The target was an ASCH domain-containing protein.

Target sequence: MLPPDEVAALPRGEYALPGPLRDRLVAAILTGKKTTTSSLAAEYSLTHTPLPRPGDREVVVDSAGQPVCVTENEQVEIRPLGQVTTAHALGEGEGFANVAEWRAAHVEFWQSLATEPVPLDDDTDVVCVRFRVVQRL

Starting nanobody (VHH), numbered sequentially along the chain: QLQLVESGGGLVQAGGSMRLSCAASGTLILLFVGWHRQAPGKQRELVAKITNRGTDYDDSVKGRFTISRDNTKNTVYLQMNSLKVEDTAVYYCAADTVSLKGRSYWGQGTQVTVSS

Modelled complex:
């Protein structure tokens, strides 16, 4: 169990913008329903951000910015968007029945935030992370 | 690293106008861009944001401020009209990635002072 000062030093895991979506995602993490998360590989290279690795920890925050848990990455894979697995899609904890629903939701979410239309196709690289909660706060 | 540089701030009389600019470095893509402000003694607040789906504004500035983008210059603007003394603040440009958690990039801010 990490002491408070070590928790405060961890990178922050901010899921979505504060609000109803973050609240649902954080609840799903805390109940164990959400064990995966997805990001676009191109954003790591464009922002010069290191890719996530197995063993990486972060502190998850709620919509008020309060720490609620620490997660640890178990597996990190880069997969083309057209090859994201059903297990990964279900692990998002958002109630997707299949990969098609996962894809529709994520493509819409990512494109709704971009400042220009972003072409996302079957060959777009997705960073697929599986994680676990290692400490509740 | 992505760098954001604000410009255009200064002193303006109430009722006046001012345009702020936020230039991104290189050819980096701004994935979610907004203007924030922090008035003396207040918390920093989102003022306006722009995505490919449209613009959104804080209620306190609707009808007076306009966020826009020049795609050829990787620059985002905040046109501020009908300025009020309560608009006095340091204005910050921020960009967030669409898919990376906790990745916000901030400019150093530009002071806007509205005198009565």
């Amino acid at each position: 169990m990490l002491p408070p000062d070590e928790v405060a030093a961890l990178p922050r895991g901010e899921y979505a913008l504060p609000g109803p979506l973050r609240d649902r995602l954080v609840a799903a993490i805390l109940t164990g329903k959400k064990t995966t998360t997805s990001s676009l590989a191109a954003e790591y290279s464009l922002t010069h951000t290191p890719l996530p690795r197995p063993g990486d920890r972060e502190v998850v925050v709620d919509s008020a910015g309060q720490p609620v848990c620490v997660t640890e990455n178990e597996q990190v894979e880069i997969r083309p968007l057209g090859q994201v697995t059903t297990a990964h899609a279900l692990g998002e904890g958002e109630g997707f029945a299949n990969v098609a629903e996962w894809r529709a939701a994520h493509v819409e979410f990512w494109q709704s935030l971009a400042t220009e239309p972003v072409p996302l196709d079957d060959d777009t690289d997705v960073v697929c992370v599986r994680f676990r909660v290692v400490q509740r706060l | 690293q992505l760098q954001l540089v604000e410009s255009g701030g200064g002193l303006v009389q109430a009722g006046g106008s001012m345009r702020l600019s936020c230039a991104a470095s290189g050819t980096l893509i701004l994935l979610f861009v907004g203007w924030h402000r922090q008035a003396p003694g207040k918390q920093r607040e989102l003022v306006a944001k722009i995505t490919n789906r449209g613009t959104d504004y804080d209620d306190s500035v609707k009808g007076r401020f306009t966020i826009s983008r020049d795609n050829t210059k990787n620059t985002v603007y905040l046109q501020m009209n009908s300025l009020k003394v309560e608009d006095t603040a340091v204005y910050y440009c921020a960009a967030d990635t669409v898919s990376l958690k906790g990745r916000s990039y901030w400019g150093q801010g530009t002071q806007v002072t509205v005198s009565s």

All structures and outcomes here were computed rather than measured, with each change in binding reflecting how a structure prediction model rated that variant's interface.

## Variant 1: Asp96 to Tyr

Swapping Asp96 to Tyr in the binder's CDR3 greatly improved predicted binding. The aspartate had no consistent partner, whereas the tyrosine lay against target Leu17. Backbone hydrogen bonds also appeared from binder Leu2 to target Thr47 and from binder Leu100 to target Ala16, while a few other contacts dropped away. Covering a hydrophobic leucine may have helped, but so may removing a poorly placed charge. This variant became the incumbent.

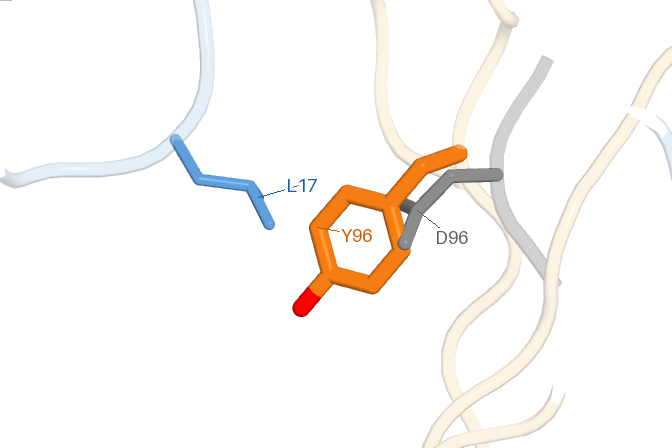
Binder Asp96 to Tyr beside target Leu17, with the old side chain in gray, the new one in orange and the target in blue. Throughout, dashed lines are the polar contacts of just the one model drawn; the discussion ignores those that don't recur across predictions.

## Variant 2: Ile29 to Trp

In CDR1, Ile29 to Trp left predicted binding essentially unchanged. The isoleucine had only grazed target Ala114, Thr115 and Glu116, while the larger indole reached target Leu46, Glu116 and Pro119. Binder Asn71 meanwhile lost its packing against Glu116. The added surface brought no net benefit, and the incumbent stayed.

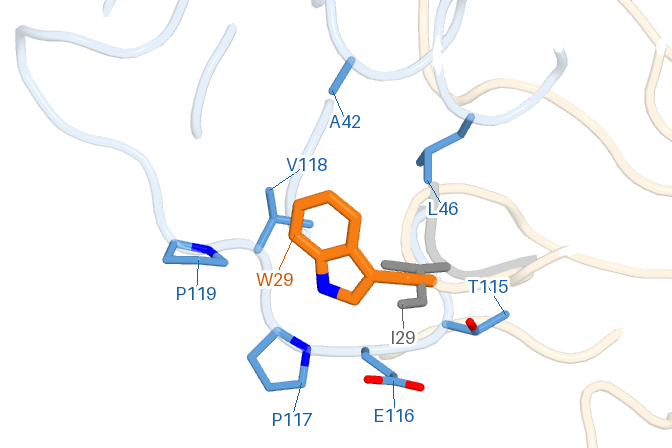
Binder Ile29 to Trp, with target residues including Leu46, Glu116 and Pro119.

## Variant 3: Asn52 to Tyr

The CDR2 swap Asn52 to Tyr was predicted to impair binding. Tyrosine kept the hydrogen bonds to the backbone of target Gln111 and Ala114 and spread further along the target's Ala114 to Pro117 loop. However, CDR3 lost contacts, including the salt bridge from binder Arg103 to target Glu43. Accommodating the ring may have disturbed the fit elsewhere, and the swap was dropped.

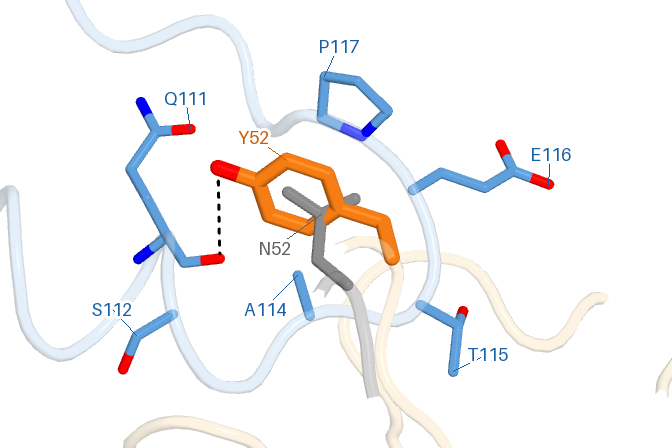
Binder Asn52 to Tyr, with target Gln111, Ser112 and Ala114 through Pro117.

## Variant 4: Leu100 to Pro

Predicted affinity increased with Leu100 to Pro in CDR3. Proline gave up the leucine's contact with target Leu25 but kept the backbone hydrogen bond with target Ala16 and still rested against target His106 and Phe109. Next door, binder Ser99 gained a hydrogen bond to target Trp110. Proline restricts the backbone, so it plausibly held the loop in a shape suited to this site. Pro100 joined Tyr96 in the incumbent.

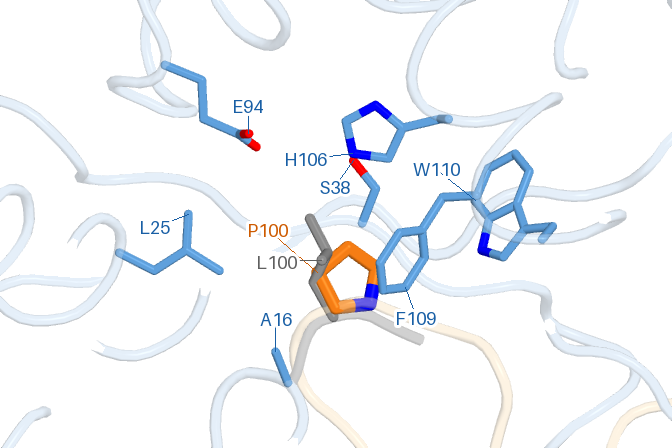
Binder Leu100 to Pro, with target residues including Ala16, Leu25, His106, Phe109 and Trp110.

## Variant 5: Tyr105 to His

With Tyr105 to His, at the end of CDR3, the modelled interaction got weaker. The tyrosine had hydrogen-bonded to target Thr47 and Thr49 while leaning on Thr47, and histidine made only glancing contact with them. Although also aromatic and polar, it was probably too short to stand in for the phenol. The incumbent kept Tyr105.

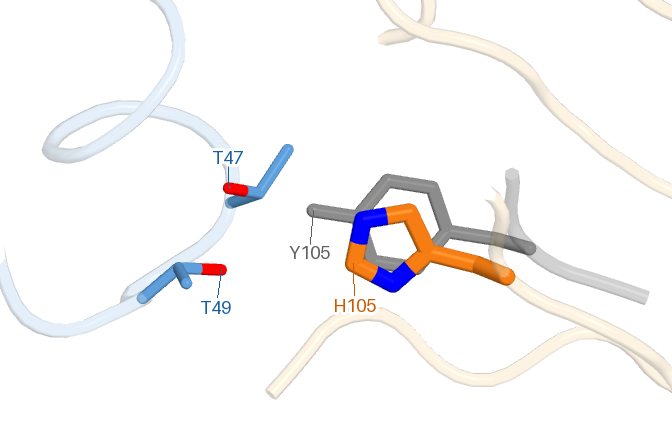
Binder Tyr105 to His beside target Thr47 and Thr49.

## Variant 6: Phe32 to Asp

Changing Phe32 to Asp in CDR1 sharply reduced predicted binding. The phenyl ring had sat against target Leu17 and Leu113. The variant could not be placed reliably on the target, so its contacts could not be read. A likely cause was the cost of putting a carboxylate against leucines that offered nothing to replace its water. The swap was discarded.

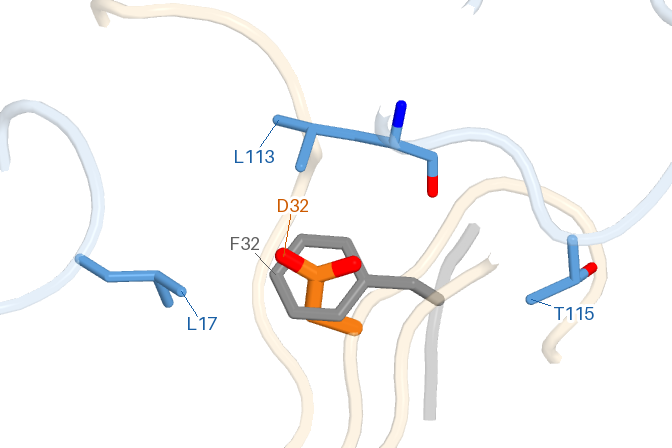
Binder Phe32 to Asp, with target Leu17, Leu113 and Thr115.

## Variant 7: Arg53 to Asn

Predicted affinity held about level after the CDR2 swap Arg53 to Asn. Asparagine still touched target Ser112, but lost both the backbone hydrogen bond to that residue and the arginine's salt bridge with target Glu108. That charge pair apparently contributed little, as is common when water competes for both partners. The incumbent retained Arg53.

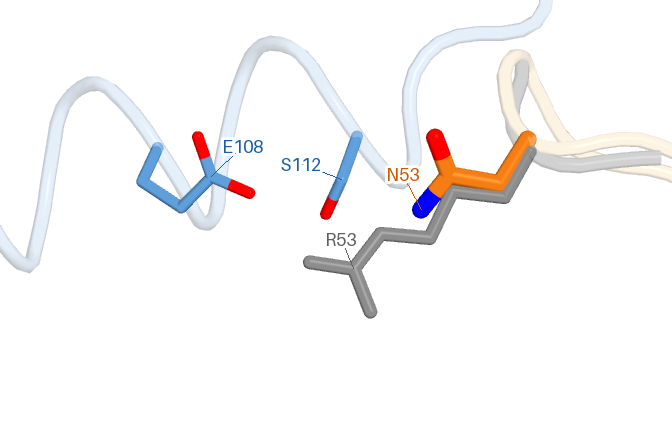
Binder Arg53 to Asn near target Glu108 and Ser112.

## Variant 8: Tyr96 to Ile

Back in CDR3, Tyr96 to Ile decreased predicted affinity. Isoleucine did not maintain the contact with target Leu17. The binder's framework also loosened, with Leu2, Arg69 and Asn71 losing contacts to target Thr47, Thr115 and Glu116, respectively, although binder Asn52 gained some. This suggested a shift in how the nanobody sat, beyond the local loss of a ring. Tyr96 stayed.

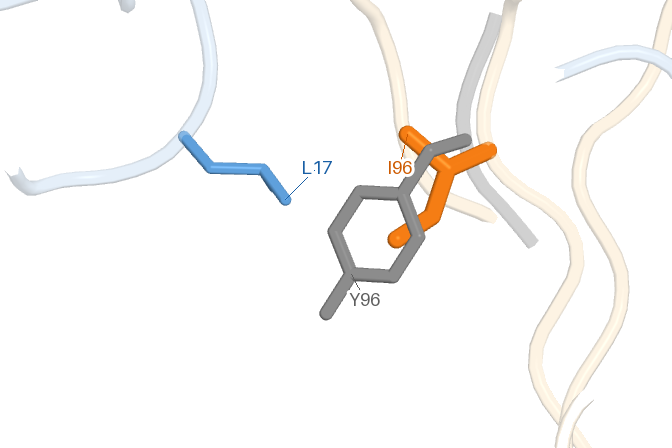
Binder Tyr96 to Ile beside target Leu17.

## Variant 9: Asn52 to Gly

The modelled interaction got stronger with Asn52 to Gly in CDR2. Asparagine had hydrogen-bonded to the backbone of target Gln111, Ser112 and Ala114. Glycine paired its own backbone with that of Ser112 and Leu113, at the end of a target helix, while binder Leu31 lost its hydrogen bonds to target Thr115. Having no side chain may have let CDR2 fit the helix end more comfortably. The incumbent now carried Gly52, Tyr96 and Pro100.

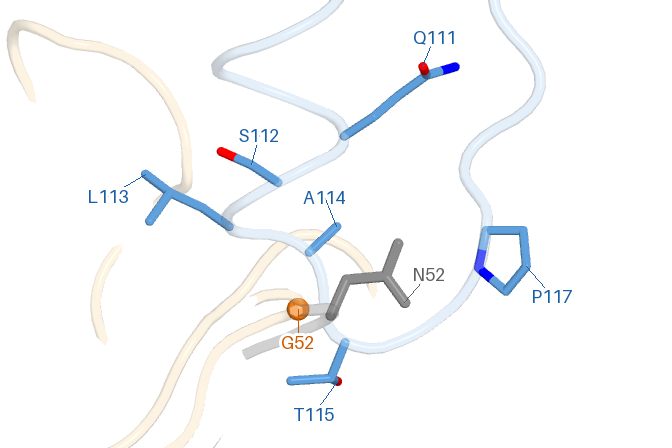
Binder Asn52 to Gly, with target Gln111 through Thr115 and Pro117.

## Variant 10: Pro100 to Leu

Reverting Pro100 to Leu in CDR3 reduced predicted binding. Leucine kept the backbone bond with target Ala16 and the contact with Phe109, and traded target His106 for Leu21 and Leu25. Binder Ser99, however, lost its hydrogen bonds to target Trp110 and the Leu40 backbone. The Trp110 bond had now come and gone with proline, supporting the idea that the ring positioned its neighbour. Pro100 was kept.

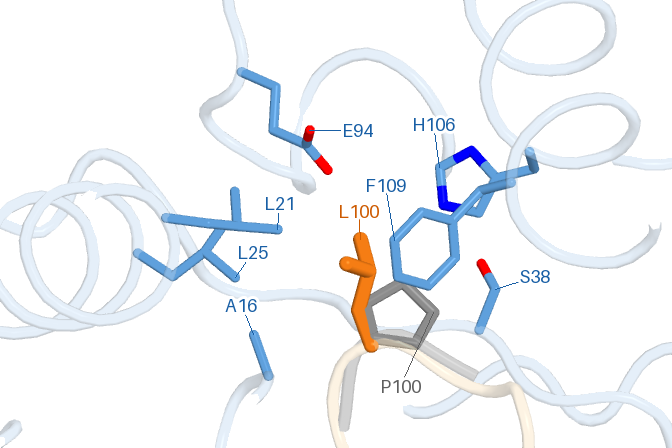
Binder Pro100 to Leu, with target residues including Ala16, Leu21, Leu25, His106 and Phe109.

## Variant 11: Tyr96 to Val

Tyr96 to Val in CDR3 made little difference to predicted binding. Valine had no lasting target contact, so the packing against target Leu17 was dispensable here, and the earlier gain may have owed much to removing aspartate. The local contacts did not explain why valine was tolerated when isoleucine was not, though only valine was tested alongside binder Gly52. The incumbent kept its tyrosine.

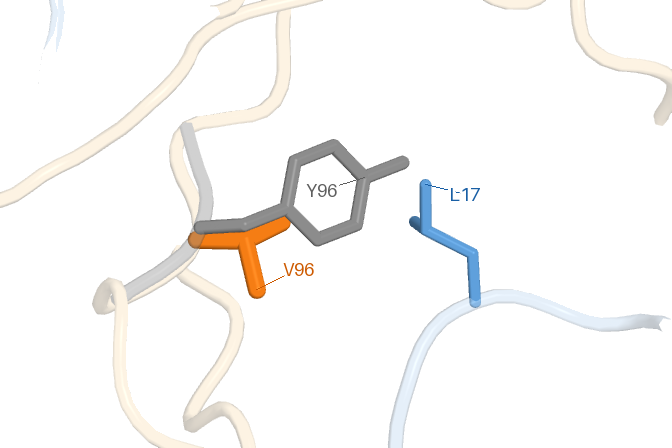
Binder Tyr96 to Val beside target Leu17.

## Variant 12: Arg103 to Lys

After Arg103 to Lys in CDR3, the modelled interaction was about as strong as before. Both long, positively charged side chains lay against target Thr49, and no other contacts changed. The guanidinium group seemed to offer nothing special here, and the incumbent stood.

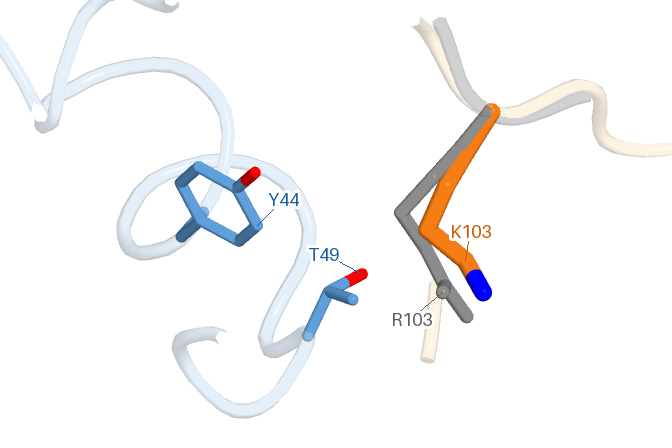
Binder Arg103 to Lys near target Tyr44 and Thr49.

## Variant 13: Ile29 to His

Swapping Ile29 to His in CDR1 had no clear effect on predicted affinity. Histidine preserved the contact with target Leu46 and added a hydrogen bond to target Glu116, which perhaps only replaced bonds to water. Taken with the tryptophan result, this marked the position as permissive. Ile29 remained.

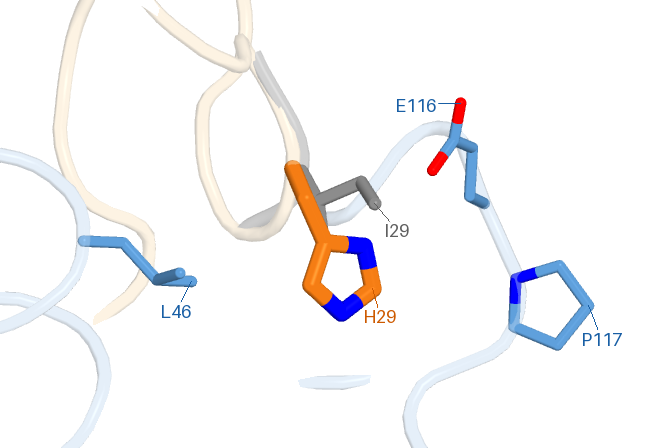
Binder Ile29 to His, with target Leu46, Glu116 and Pro117.

## Variant 14: Gly52 to Tyr

Predicted affinity fell steeply with Gly52 to Tyr in CDR2. The backbone bonds to target Ser112 and Leu113 gave way to bonding with Ala114, and the ring lay along target Thr115, Glu116 and Pro117. Binder Arg53 also lost its backbone bond with Ser112. The bulk seemed to push CDR2 off the helix end, and new contacts from binder Arg103 to target Glu43 and Tyr44 did not compensate. Gly52 stayed.

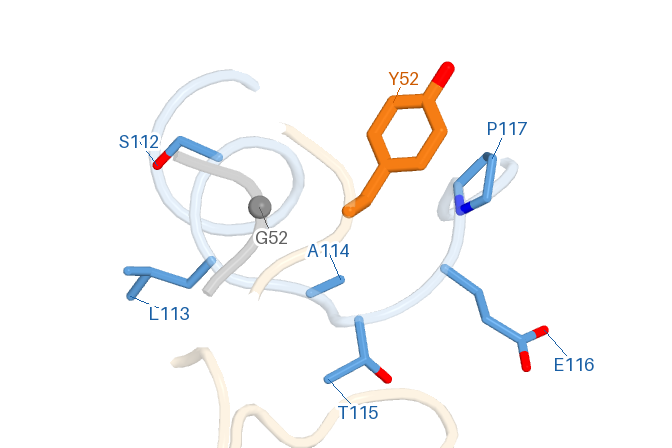
Binder Gly52 to Tyr, with target Ser112 through Pro117.

## Variant 15: Tyr105 to Ala

Tyr105 to Ala in CDR3 was predicted to impair binding. The methyl group could not replace the tyrosine's hydrogen bonds to target Thr47 and Thr49, and binder Leu2 lost its backbone bond with Thr47 as well. As with histidine, the result suggested that this target loop favored tyrosine's reach and hydroxyl group. The swap was not carried forward.

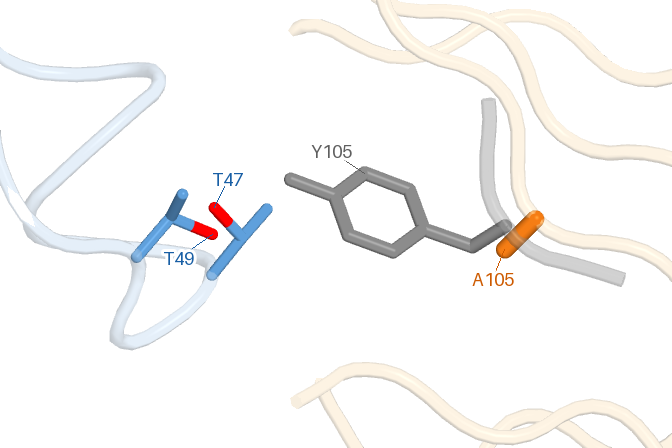
Binder Tyr105 to Ala beside target Thr47 and Thr49.

## Variant 16: Gly52 to Ser

Gly52 to Ser in CDR2 weakened the modelled interaction. Serine hydrogen-bonded to the backbone of target Gln111, Ser112 and Ala114, yet the main-chain pairing moved from Ser112 and Leu113 to Ala114, and binder Arg53 again lost its backbone bond with Ser112. Even a small side chain appeared to prevent the geometry that glycine allowed. The incumbent was retained.

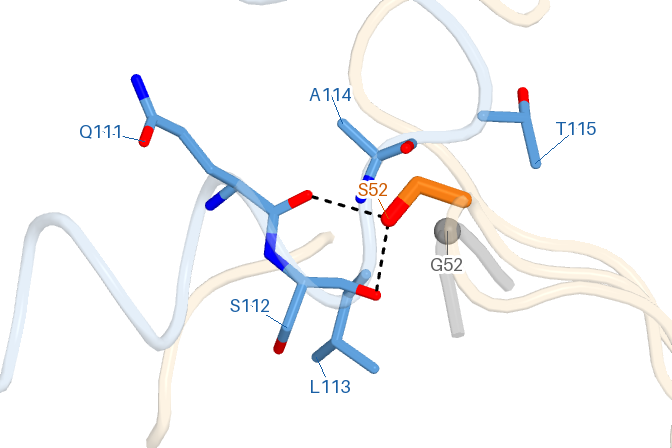
Binder Gly52 to Ser, with target Gln111 through Thr115.

## Variant 17: Phe32 to Leu

Predicted binding was much the same with Phe32 to Leu in CDR1. Leucine covered target Leu17 and Leu113 as the ring had, while CDR2 lost some contacts and CDR3 gained backbone hydrogen bonds. Set against the aspartate result, this implied that hydrophobicity mattered more than aromaticity. The incumbent kept Phe32.

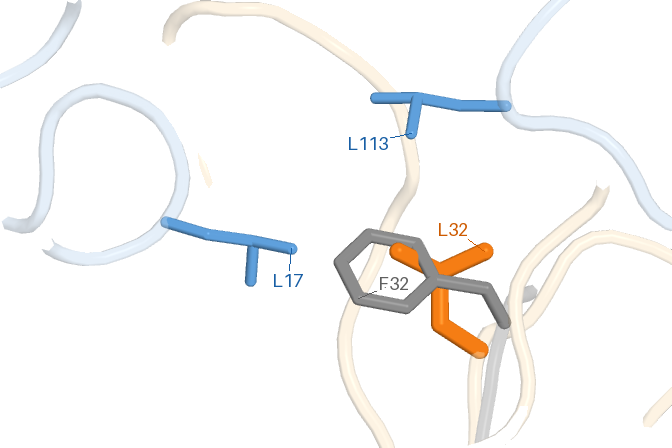
Binder Phe32 to Leu beside target Leu17 and Leu113.

## Variant 18: Ser99 to Met

The CDR3 swap Ser99 to Met greatly reduced predicted binding. Serine had nestled against target Ser39 and hydrogen-bonded to target Glu43, Trp110 and the Leu40 backbone. Methionine instead touched target Ala16, Leu17 and Leu113, bonding to Trp110 through its backbone. The long nonpolar side chain probably neither fitted the small polar site nor satisfied its partners, and the swap was rejected.

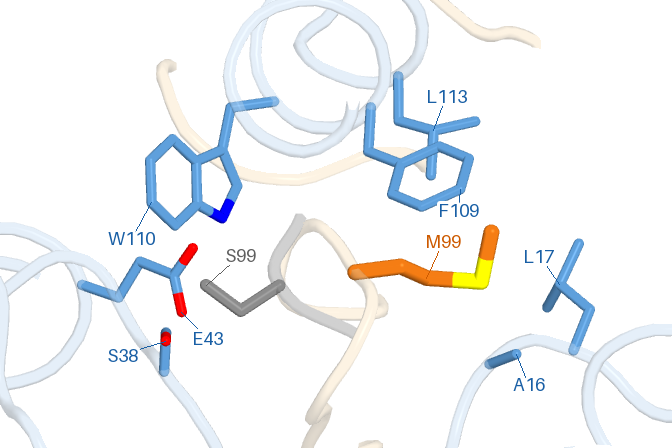
Binder Ser99 to Met, with target residues including Ala16, Leu17, Glu43, Trp110 and Leu113.

## The final design

The best design overall was variant 9, which combined Asp96 to Tyr, Leu100 to Pro and Asn52 to Gly. Its predicted binding was far stronger than that of the starting nanobody, and its interface was modelled with confidence.

Final sequence: QLQLVESGGGLVQAGGSMRLSCAASGTLILLFVGWHRQAPGKQRELVAKITGRGTDYDDSVKGRFTISRDNTKNTVYLQMNSLKVEDTAVYYCAAYTVSPKGRSYWGQGTQVTVSS

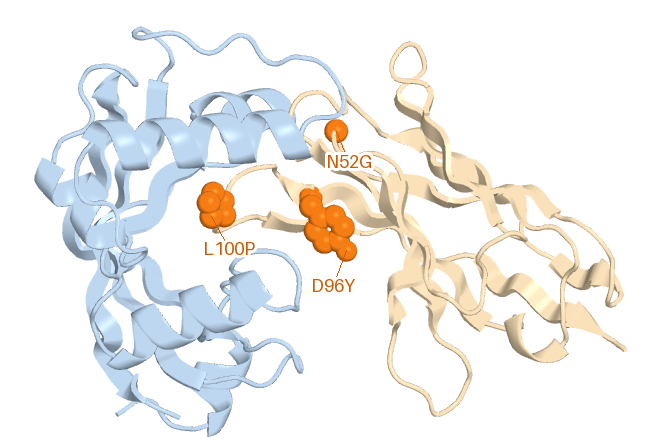
The whole final complex, with the target in pale blue, the binder in pale orange and the changes at binder positions 52, 96 and 100 as orange spheres.

## What this target wants from a binder

The predictions favored a CDR3 with a small hydrogen-bonding serine at position 99, facing target Leu40, Glu43 and Trp110, followed by proline at 100 against target His106 and Phe109. They also favored tyrosine at binder position 105 to reach target Thr47 and Thr49. Outside CDR3, they preferred glycine at 52, for backbone pairing with target Ser112 and Leu113, and a hydrophobic phenylalanine or leucine at 32, over target Leu17 and Leu113. At binder position 96, tyrosine did far better than aspartate and better than isoleucine, though valine matched it in the final background.

Other contacts were never tested by a swap, including binder Val98 against target Trp110 and Leu113, and the salt bridge from binder Lys101 to target Glu58. Binder positions 29, 53 and 103 tolerated the swaps tried without benefiting from them.

On the binder, the predictions argued against aspartate at 32 or 96, any of the tested side chains at 52, methionine at 99 and shorter residues at 105. Extra contacts alone were a poor guide, since the models appeared to favor backbone fit and matched chemistry over added bulk.